The target is an AraC effector-binding domain-containing protein from Methanothermobacter.

Target sequence: MIVMIGKRTLDDEKLAVITFTGPFSKTLEVLEEVSDFVSSNDKLEADGDPTVIFYTAPLKDEGRYDVGIPVKGESEGDGKVRIVTIPGHTVIFTEYSEAREEAYRKLIKYVEENRLDVIGAPREILHGDVREIQFPVVL

Starting nanobody, numbered sequentially along the chain: QLQLVESGGGLVQAGGSMRLSCAASGFDSDLSIGWHRQAPGKQRELVAKIYLELTRYDDSVKGRFTISRDNTKNTVYLQMNSLKVEDTAVYYCAAVAFYAPSGEVYWGQGTQVTVSS

All structures and binding outcomes here are computed predictions, with nothing measured experimentally.

## Round 1: F98Y and Y99G

In the binder's CDR3, F98 rests against target Y55 and R64, while Y99 lies on Y55 and hydrogen-bonds to R64. Do F98Y and Y99G reduce the binder's affinity?

No, predicted affinity seems steady, and the starting design remains the incumbent. Y98 contacts target Y55, G120 and A121, while G99 only grazes Y55. Either the ring at 99 is dispensable or the new contacts offset its loss.

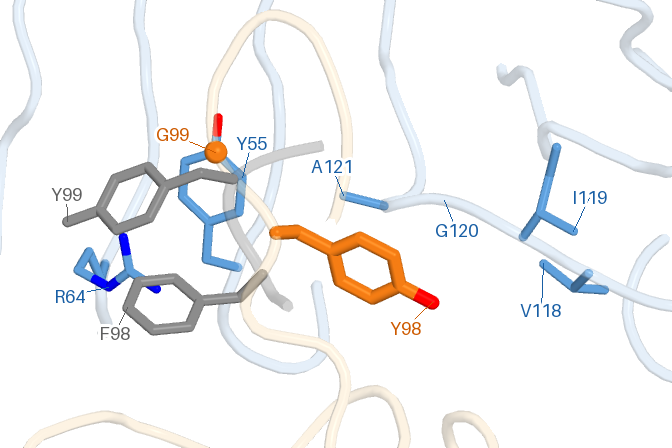
F98Y and Y99G near target Y55, R64 and G120, with old side chains gray, new ones orange and target residues blue. These views use one predicted model apiece and draw its polar contacts as dashes; the text goes by what most predictions agree on, which may be fewer bonds.

## Round 2: K49M and E53Y

In CDR2, K49 brushes target V118 and E53 forms a salt bridge with target R105. Do K49M and E53Y give better affinity than the incumbent has?

No, predicted affinity is poorer, and the incumbent stays. The variant cannot be placed reliably on the target. Tyrosine cannot replace the charge pairing with R105, a plausible cost, though K49M may contribute.

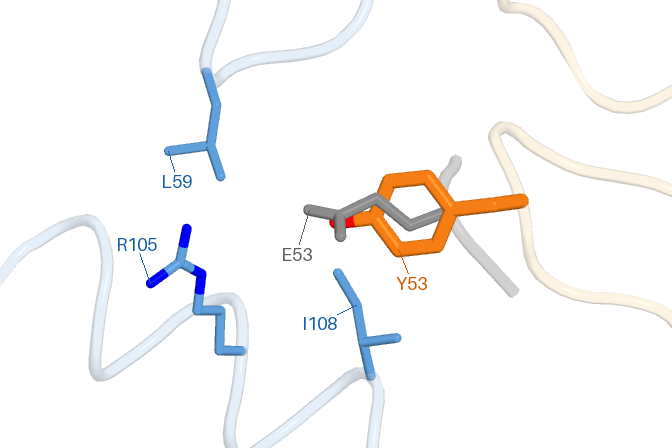
E53Y beside target R105 and I108.

## Round 3: Y51F and S102D

Binder Y51 contacts target V118 and F135 and hydrogen-bonds to the G120 backbone; binder S102 skims target I119. Are Y51F and S102D together affinity-enhancing, affinity-reducing or affinity-neutral?

Affinity-neutral, as modelled, so neither is kept. F51 loses the hydrogen bond but touches target V118, P122 and F135, and D102 just reaches target P87. The ring seems to matter more than its hydroxyl.

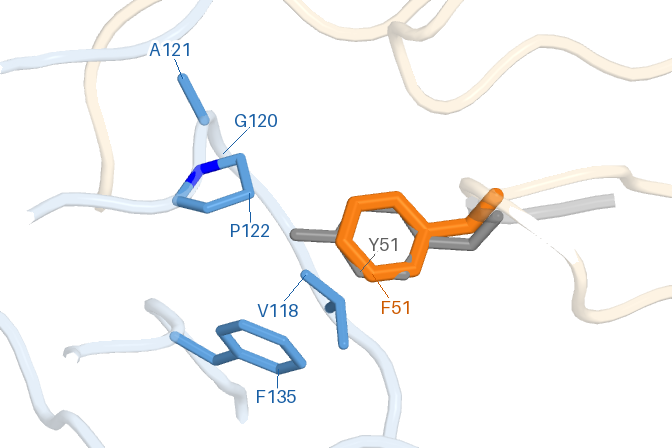
Y51F among target V118, G120, P122 and F135.

## Round 4: D30F and P101E

In CDR1, D30 hydrogen-bonds to the target's A57 backbone and pairs with its K60. Binder P101 rests on target I86 and shares a backbone hydrogen bond with G120. What would you expect D30F and P101E to do to binding?

They are predicted to weaken it and are dropped. No dependable pose emerges, but phenylalanine can supply neither the charge nor the side-chain hydrogen bonding of aspartate, which may explain part of the loss.

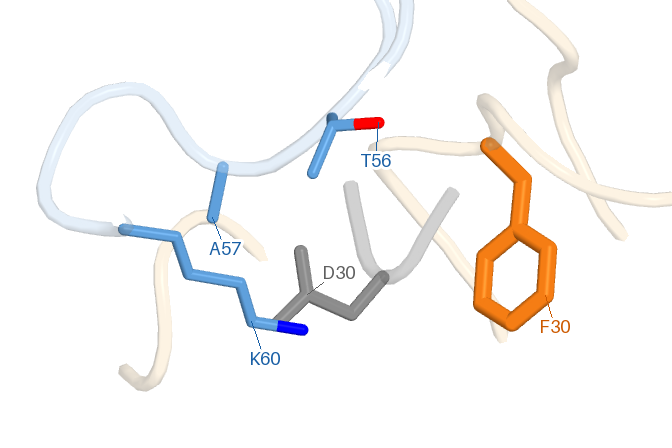
D30F near target T56, A57 and K60.

## Round 5: L31M and V96M

Binder L31 nestles against target Y55, A121 and P122, and binder V96 lightly touches target I119. Would you regret ordering L31M with V96M?

Probably; predicted binding gets worse, and the incumbent stands. The variant's placement is uncertain, so contacts offer no explanation. Flexible methionines may fit less well than the branched residues they replace.

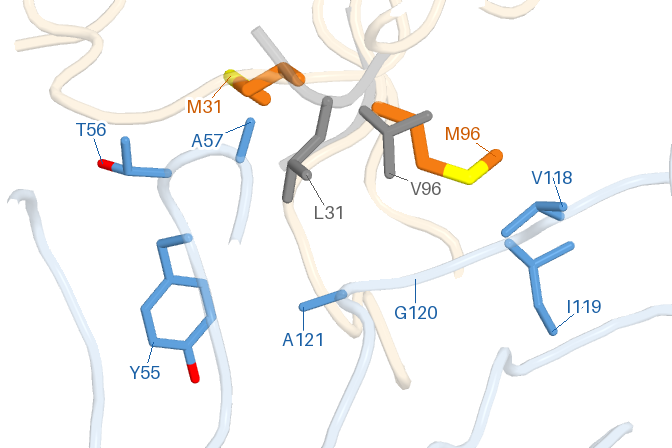
L31M and V96M near target Y55, I119 and A121.

## Round 6: D30Y and L54Y

Binder D30 engages target A57 and K60, while binder L54 lies against a target helix at I108, V111 and E112. Do D30Y and L54Y reduce affinity?

Yes, computed affinity decreases, and both are discarded. There is no trustworthy pose to inspect. Losing the K60 salt bridge and crowding the helix are both possible causes.

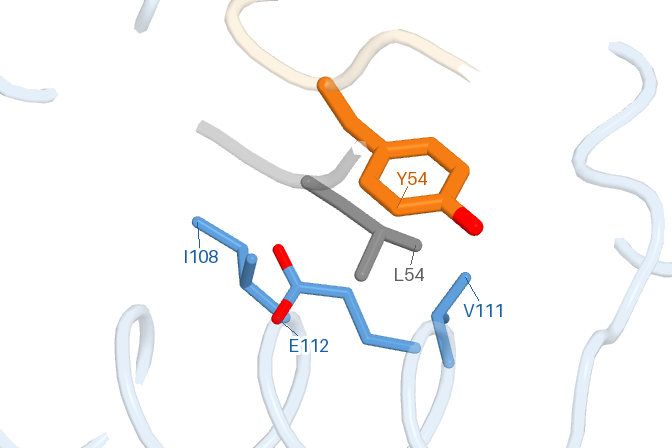
L54Y beside target I108, V111 and E112.

## Round 7: K49Q and Y99L

Binder K49 grazes target V118, and binder Y99 contacts target Y55 and R64. Do K49Q and Y99L improve on the incumbent's affinity?

No, predicted affinity is poorer, so the incumbent holds. No clear binding geometry emerges. Since removing the Y99 ring is tolerated in round 1, suspicion falls on losing the lysine, although neither change is tested alone.

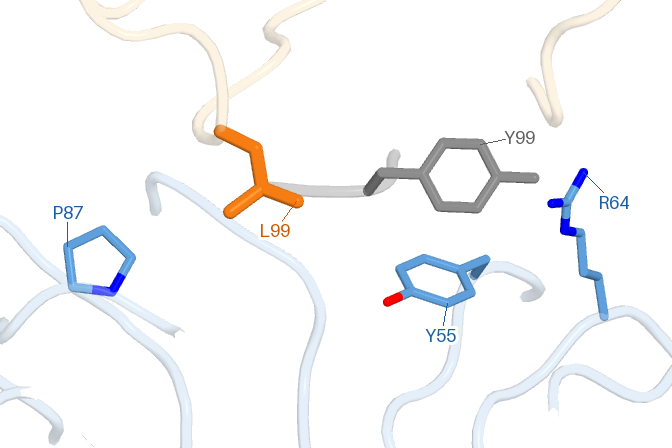
Y99L near target Y55, R64 and P87.

## Round 8: L52F and E53G

Binder L52 touches target A57, I108 and F135, and its neighbour E53 pairs with target R105. How would you categorise L52F with E53G: affinity-enhancing, affinity-reducing or affinity-neutral?

Affinity-reducing, by prediction, and the pair is set aside. The pose is unresolved. Glycine removes the salt bridge and may loosen the loop, while phenylalanine may be too bulky.

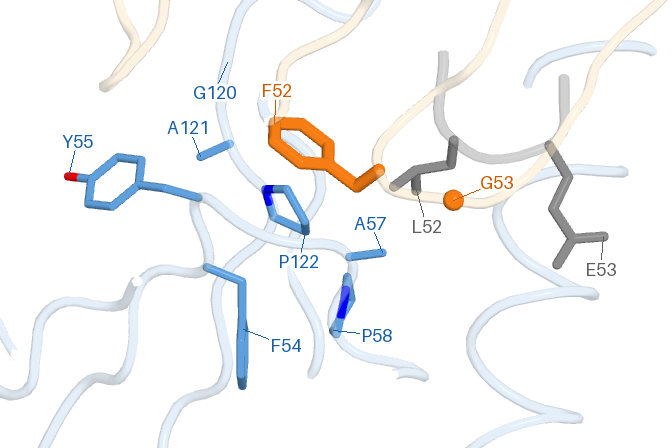
L52F and E53G near target Y55, A57 and P122.

## Round 9: P101Y and G103N

Binder P101 contacts target I86 and the G120 backbone, while binder G103 has no steady partner. What, if anything, should P101Y and G103N do to binding strength?

They are predicted to strengthen it greatly, and this variant becomes the incumbent. Y101 rests on target V84, and N103 hydrogen-bonds to the target's I119 backbone. Binder F98 and A100 gain backbone hydrogen bonds to target R64 and Y55, respectively. CDR3 appears to settle into a better-anchored arrangement, though the credit cannot be divided.

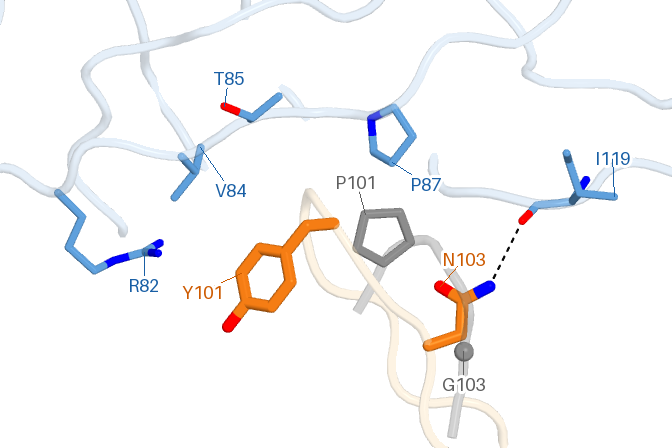
P101Y and G103N with target R82, V84 and I119.

## Round 10: R56K and F98R

Binder R56 hydrogen-bonds to the target's L116 backbone. Binder F98 lies against target Y55, G120 and A121, its backbone bonding to R64. Is R56K with F98R an order you would regret?

Probably; predicted binding gets far worse, and the incumbent stays. No reliable pose is found. Placing a charged arginine on the largely nonpolar patch beneath F98 is a likely cost.

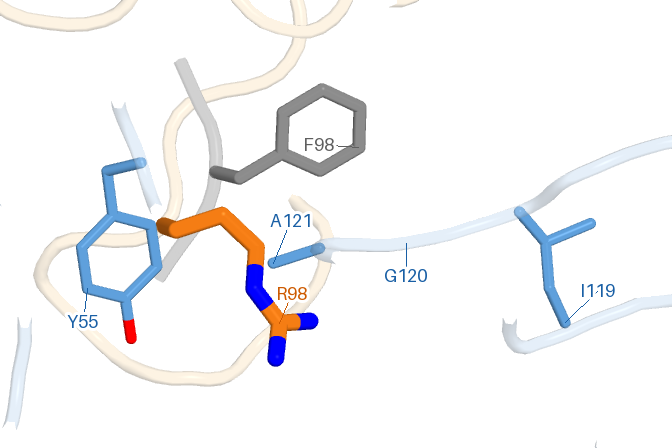
F98R near target Y55, I119, G120 and A121.

## Round 11: S29D and Y99G

Binder S29 touches target Y55 and hydrogen-bonds to its backbone; binder Y99 now only brushes target Y55 and R64. Do S29D and Y99G reduce affinity?

No, predicted affinity increases, and both are carried forward. D29 stays against Y55 and forms a salt bridge with R64, which binder D28 gives up. Binder K49 gains a salt bridge with target D117, while G99 hardly contacts Y55. Better-placed charge pairs plausibly help, with little lost at 99.

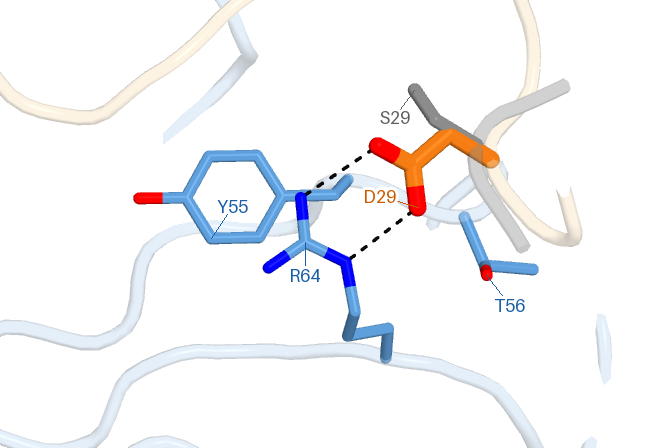
S29D beside target Y55, T56 and R64.

## Round 12: L52I and F98M

Binder L52 now sits on target A57, and binder F98 covers target I119, G120 and A121. Do L52I and F98M give better affinity than the incumbent has?

No, modelled affinity is poorer, and neither is kept. I52 retains A57, and M98 shifts to target V118, I119 and G120. CDR3 gains some contacts, but binder A100 loses its hydrogen bond to target Y55. These mixed effects leave the cause unclear; a flat ring may suit position 98 better.

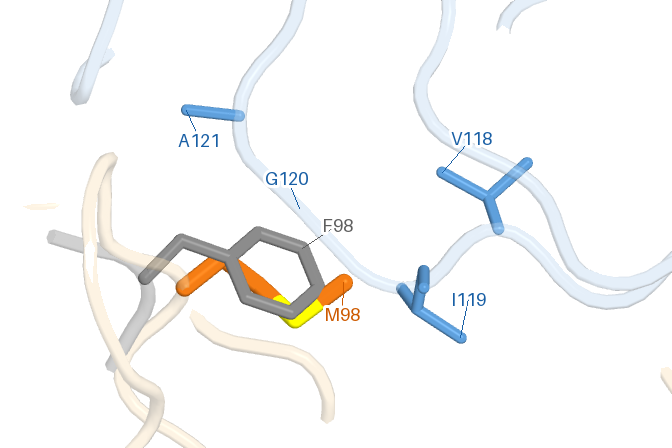
F98M along target V118, I119, G120 and A121.

## Round 13: G99N and N103L

Binder G99 skims target Y55, and binder N103 hydrogen-bonds to the target's I119 backbone. Would you class G99N with N103L as affinity-enhancing, affinity-reducing or affinity-neutral?

Affinity-reducing in the prediction, so the incumbent remains. N99 adds no firm contact, and L103 only grazes I119. Leucine's side chain cannot make the amide's hydrogen bond, which probably contributes to the decline.

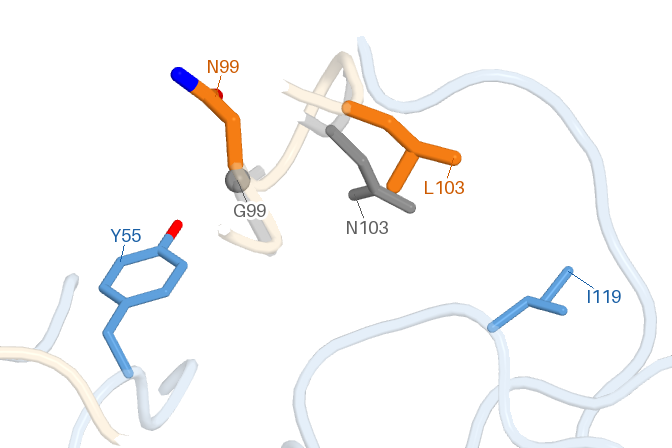
G99N and N103L near target Y55 and I119.

## Round 14: L54W and Y101F

Binder L54 meets target I108, V111 and E112, and binder Y101 rests on target V84. What would you expect of L54W and Y101F?

Weaker binding is predicted, and both are dropped. W54 keeps the helix contacts, adds target V118 and F135, and hydrogen-bonds to the I108 backbone. F101 leaves V84 and merely brushes target T85, I86 and P87. Losing V84, or accommodating tryptophan's bulk, may outweigh the added contacts.

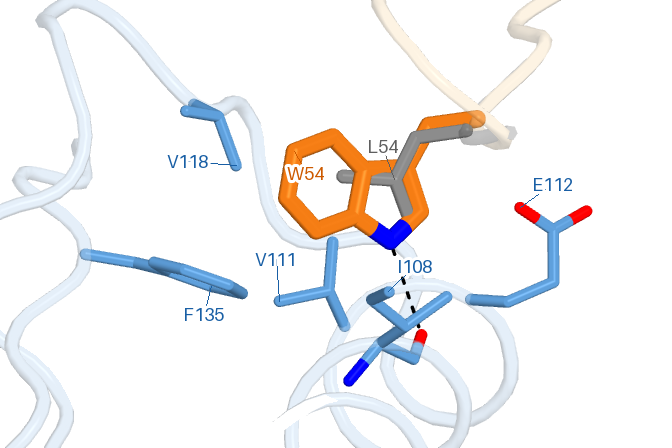
L54W among target I108, V111, E112, V118 and F135.

## Round 15: D30I and Y101E

Binder D30 hydrogen-bonds to the target backbone at Y55 and A57 and pairs with target K60; binder Y101 contacts target V84. Would you regret ordering D30I with Y101E?

Probably; computed binding gets worse, and the incumbent stands. E101 still touches V84, but I30 has no lasting contact. Binder D29 swaps target R64 for K60 and leaves Y55. Disruption of CDR1's polar network is the likelier cause.

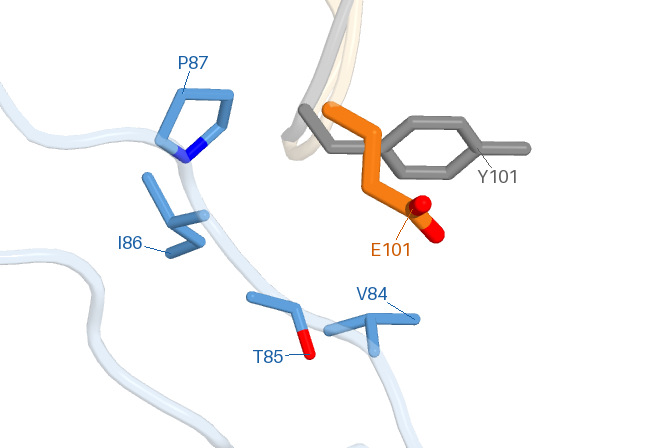
Y101E beside target V84, T85, I86 and P87.

## Round 16: R56K and Y101P

Binder R56 now hydrogen-bonds to the target's R115 backbone and leans on its D117, while binder Y101 lies on target V84. Do R56K and Y101P reduce affinity?

No, predicted affinity increases, making this the incumbent. K56 retains D117, and P101 retains V84. Binder A100 gains a backbone hydrogen bond to target R82 and contact with I86, although binder D59 loses a salt bridge with target R115. Proline may brace the loop in its present shape. Its return suggests that round 9 owes much to N103, while tolerance of K56 points toward F98R in round 10.

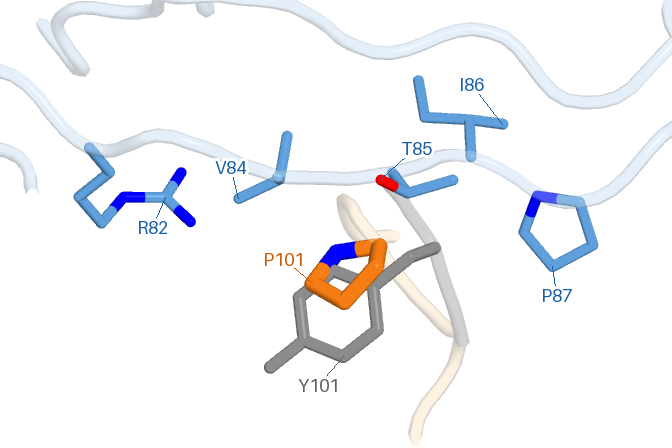
Y101P near target R82, V84 and I86.

## Round 17: D29Y and D30Q

Binder D29 touches target Y55 and pairs with R64; binder D30 pairs with target K60 and bonds to the Y55 and A57 backbone. Do D29Y and D30Q improve on the incumbent's affinity?

No, predicted affinity is far poorer, and both are rejected. Y29 only skims target Y55, T56 and A57, and Q30 finds no steady partner. Removing both acids probably unfastens CDR1 from this positively charged region.

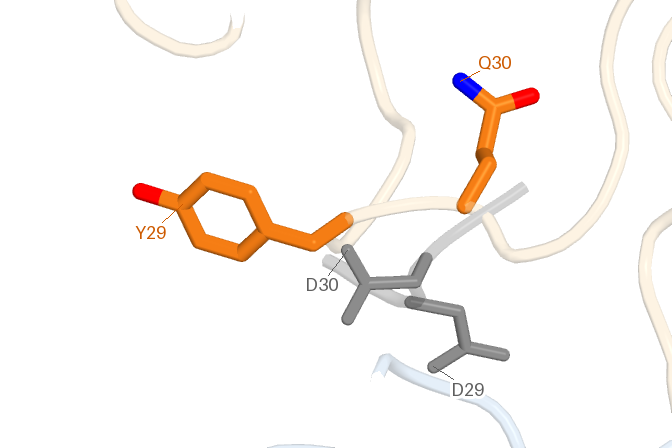
D29Y and D30Q on the binder.

## Round 18: E53Y and F98R

Binder E53 pairs with target R105 and touches I108, while binder F98 covers target I119, G120 and A121. Are E53Y and F98R affinity-enhancing, affinity-reducing or affinity-neutral?

Strongly affinity-reducing, as predicted, and neither is kept. No convincing pose emerges. Each change also appears in an earlier losing pair, so both the salt bridge and the aromatic contact may matter.

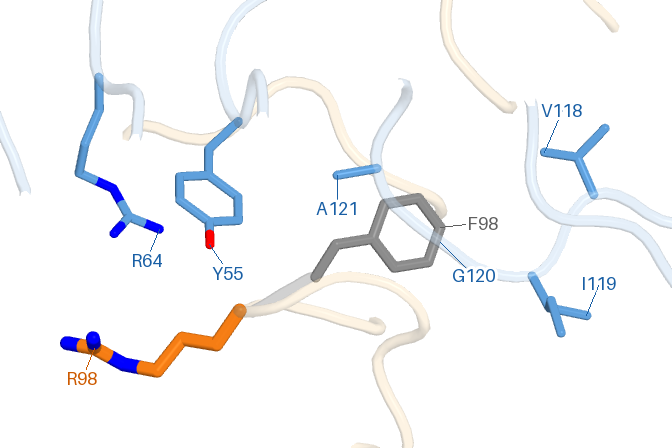
F98R near target Y55, R64, I119 and G120.

## What the target wants

The best design overall comes from round 16 and is predicted to bind far better than the start, with a confidently modelled interface. It carries S29D, R56K, Y99G and G103N, with position 101 back at proline.

Final sequence: QLQLVESGGGLVQAGGSMRLSCAASGFDDDLSIGWHRQAPGKQRELVAKIYLELTKYDDSVKGRFTISRDNTKNTVYLQMNSLKVEDTAVYYCAAVAFGAPSNEVYWGQGTQVTVSS

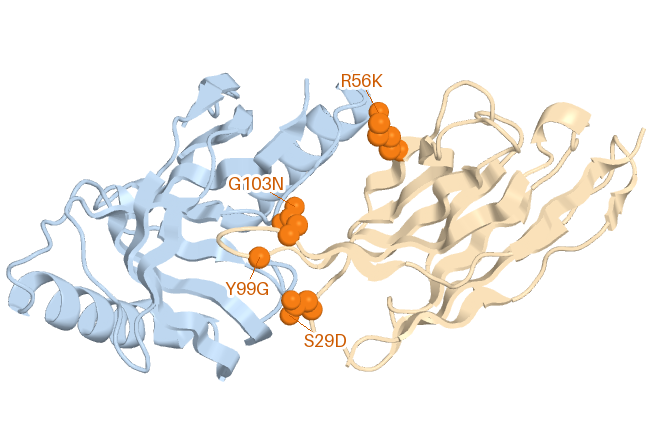
The final complex, with the target pale blue, the binder pale orange and side chains that differ from the start as orange spheres.

The predictions favor matched charges: binder aspartates at 29 and 30 facing target R64 and K60, glutamate at 53 facing target R105, and lysine at 49 facing target D117. For nonpolar contact, they favor binder leucines at 52 and 54 against target A57 and the I108 helix, an aromatic ring at 51 against target V118 and P122, and phenylalanine at 98 over target I119 to A121.

In CDR3, they also favor asparagine at 103 bonding to the target's I119 backbone, and a loop shape that lets binder A100 hydrogen-bond to target Y55 and R82. Glycine suffices at 99, and proline at 101 does well alongside lysine at 56.

The predictions argue against neutralising the binder's paired charges, placing arginine at 98, making 103 hydrophobic, or enlarging the leucines at 52 and 54. Because every change is tested with a partner, these single-position preferences remain inferences.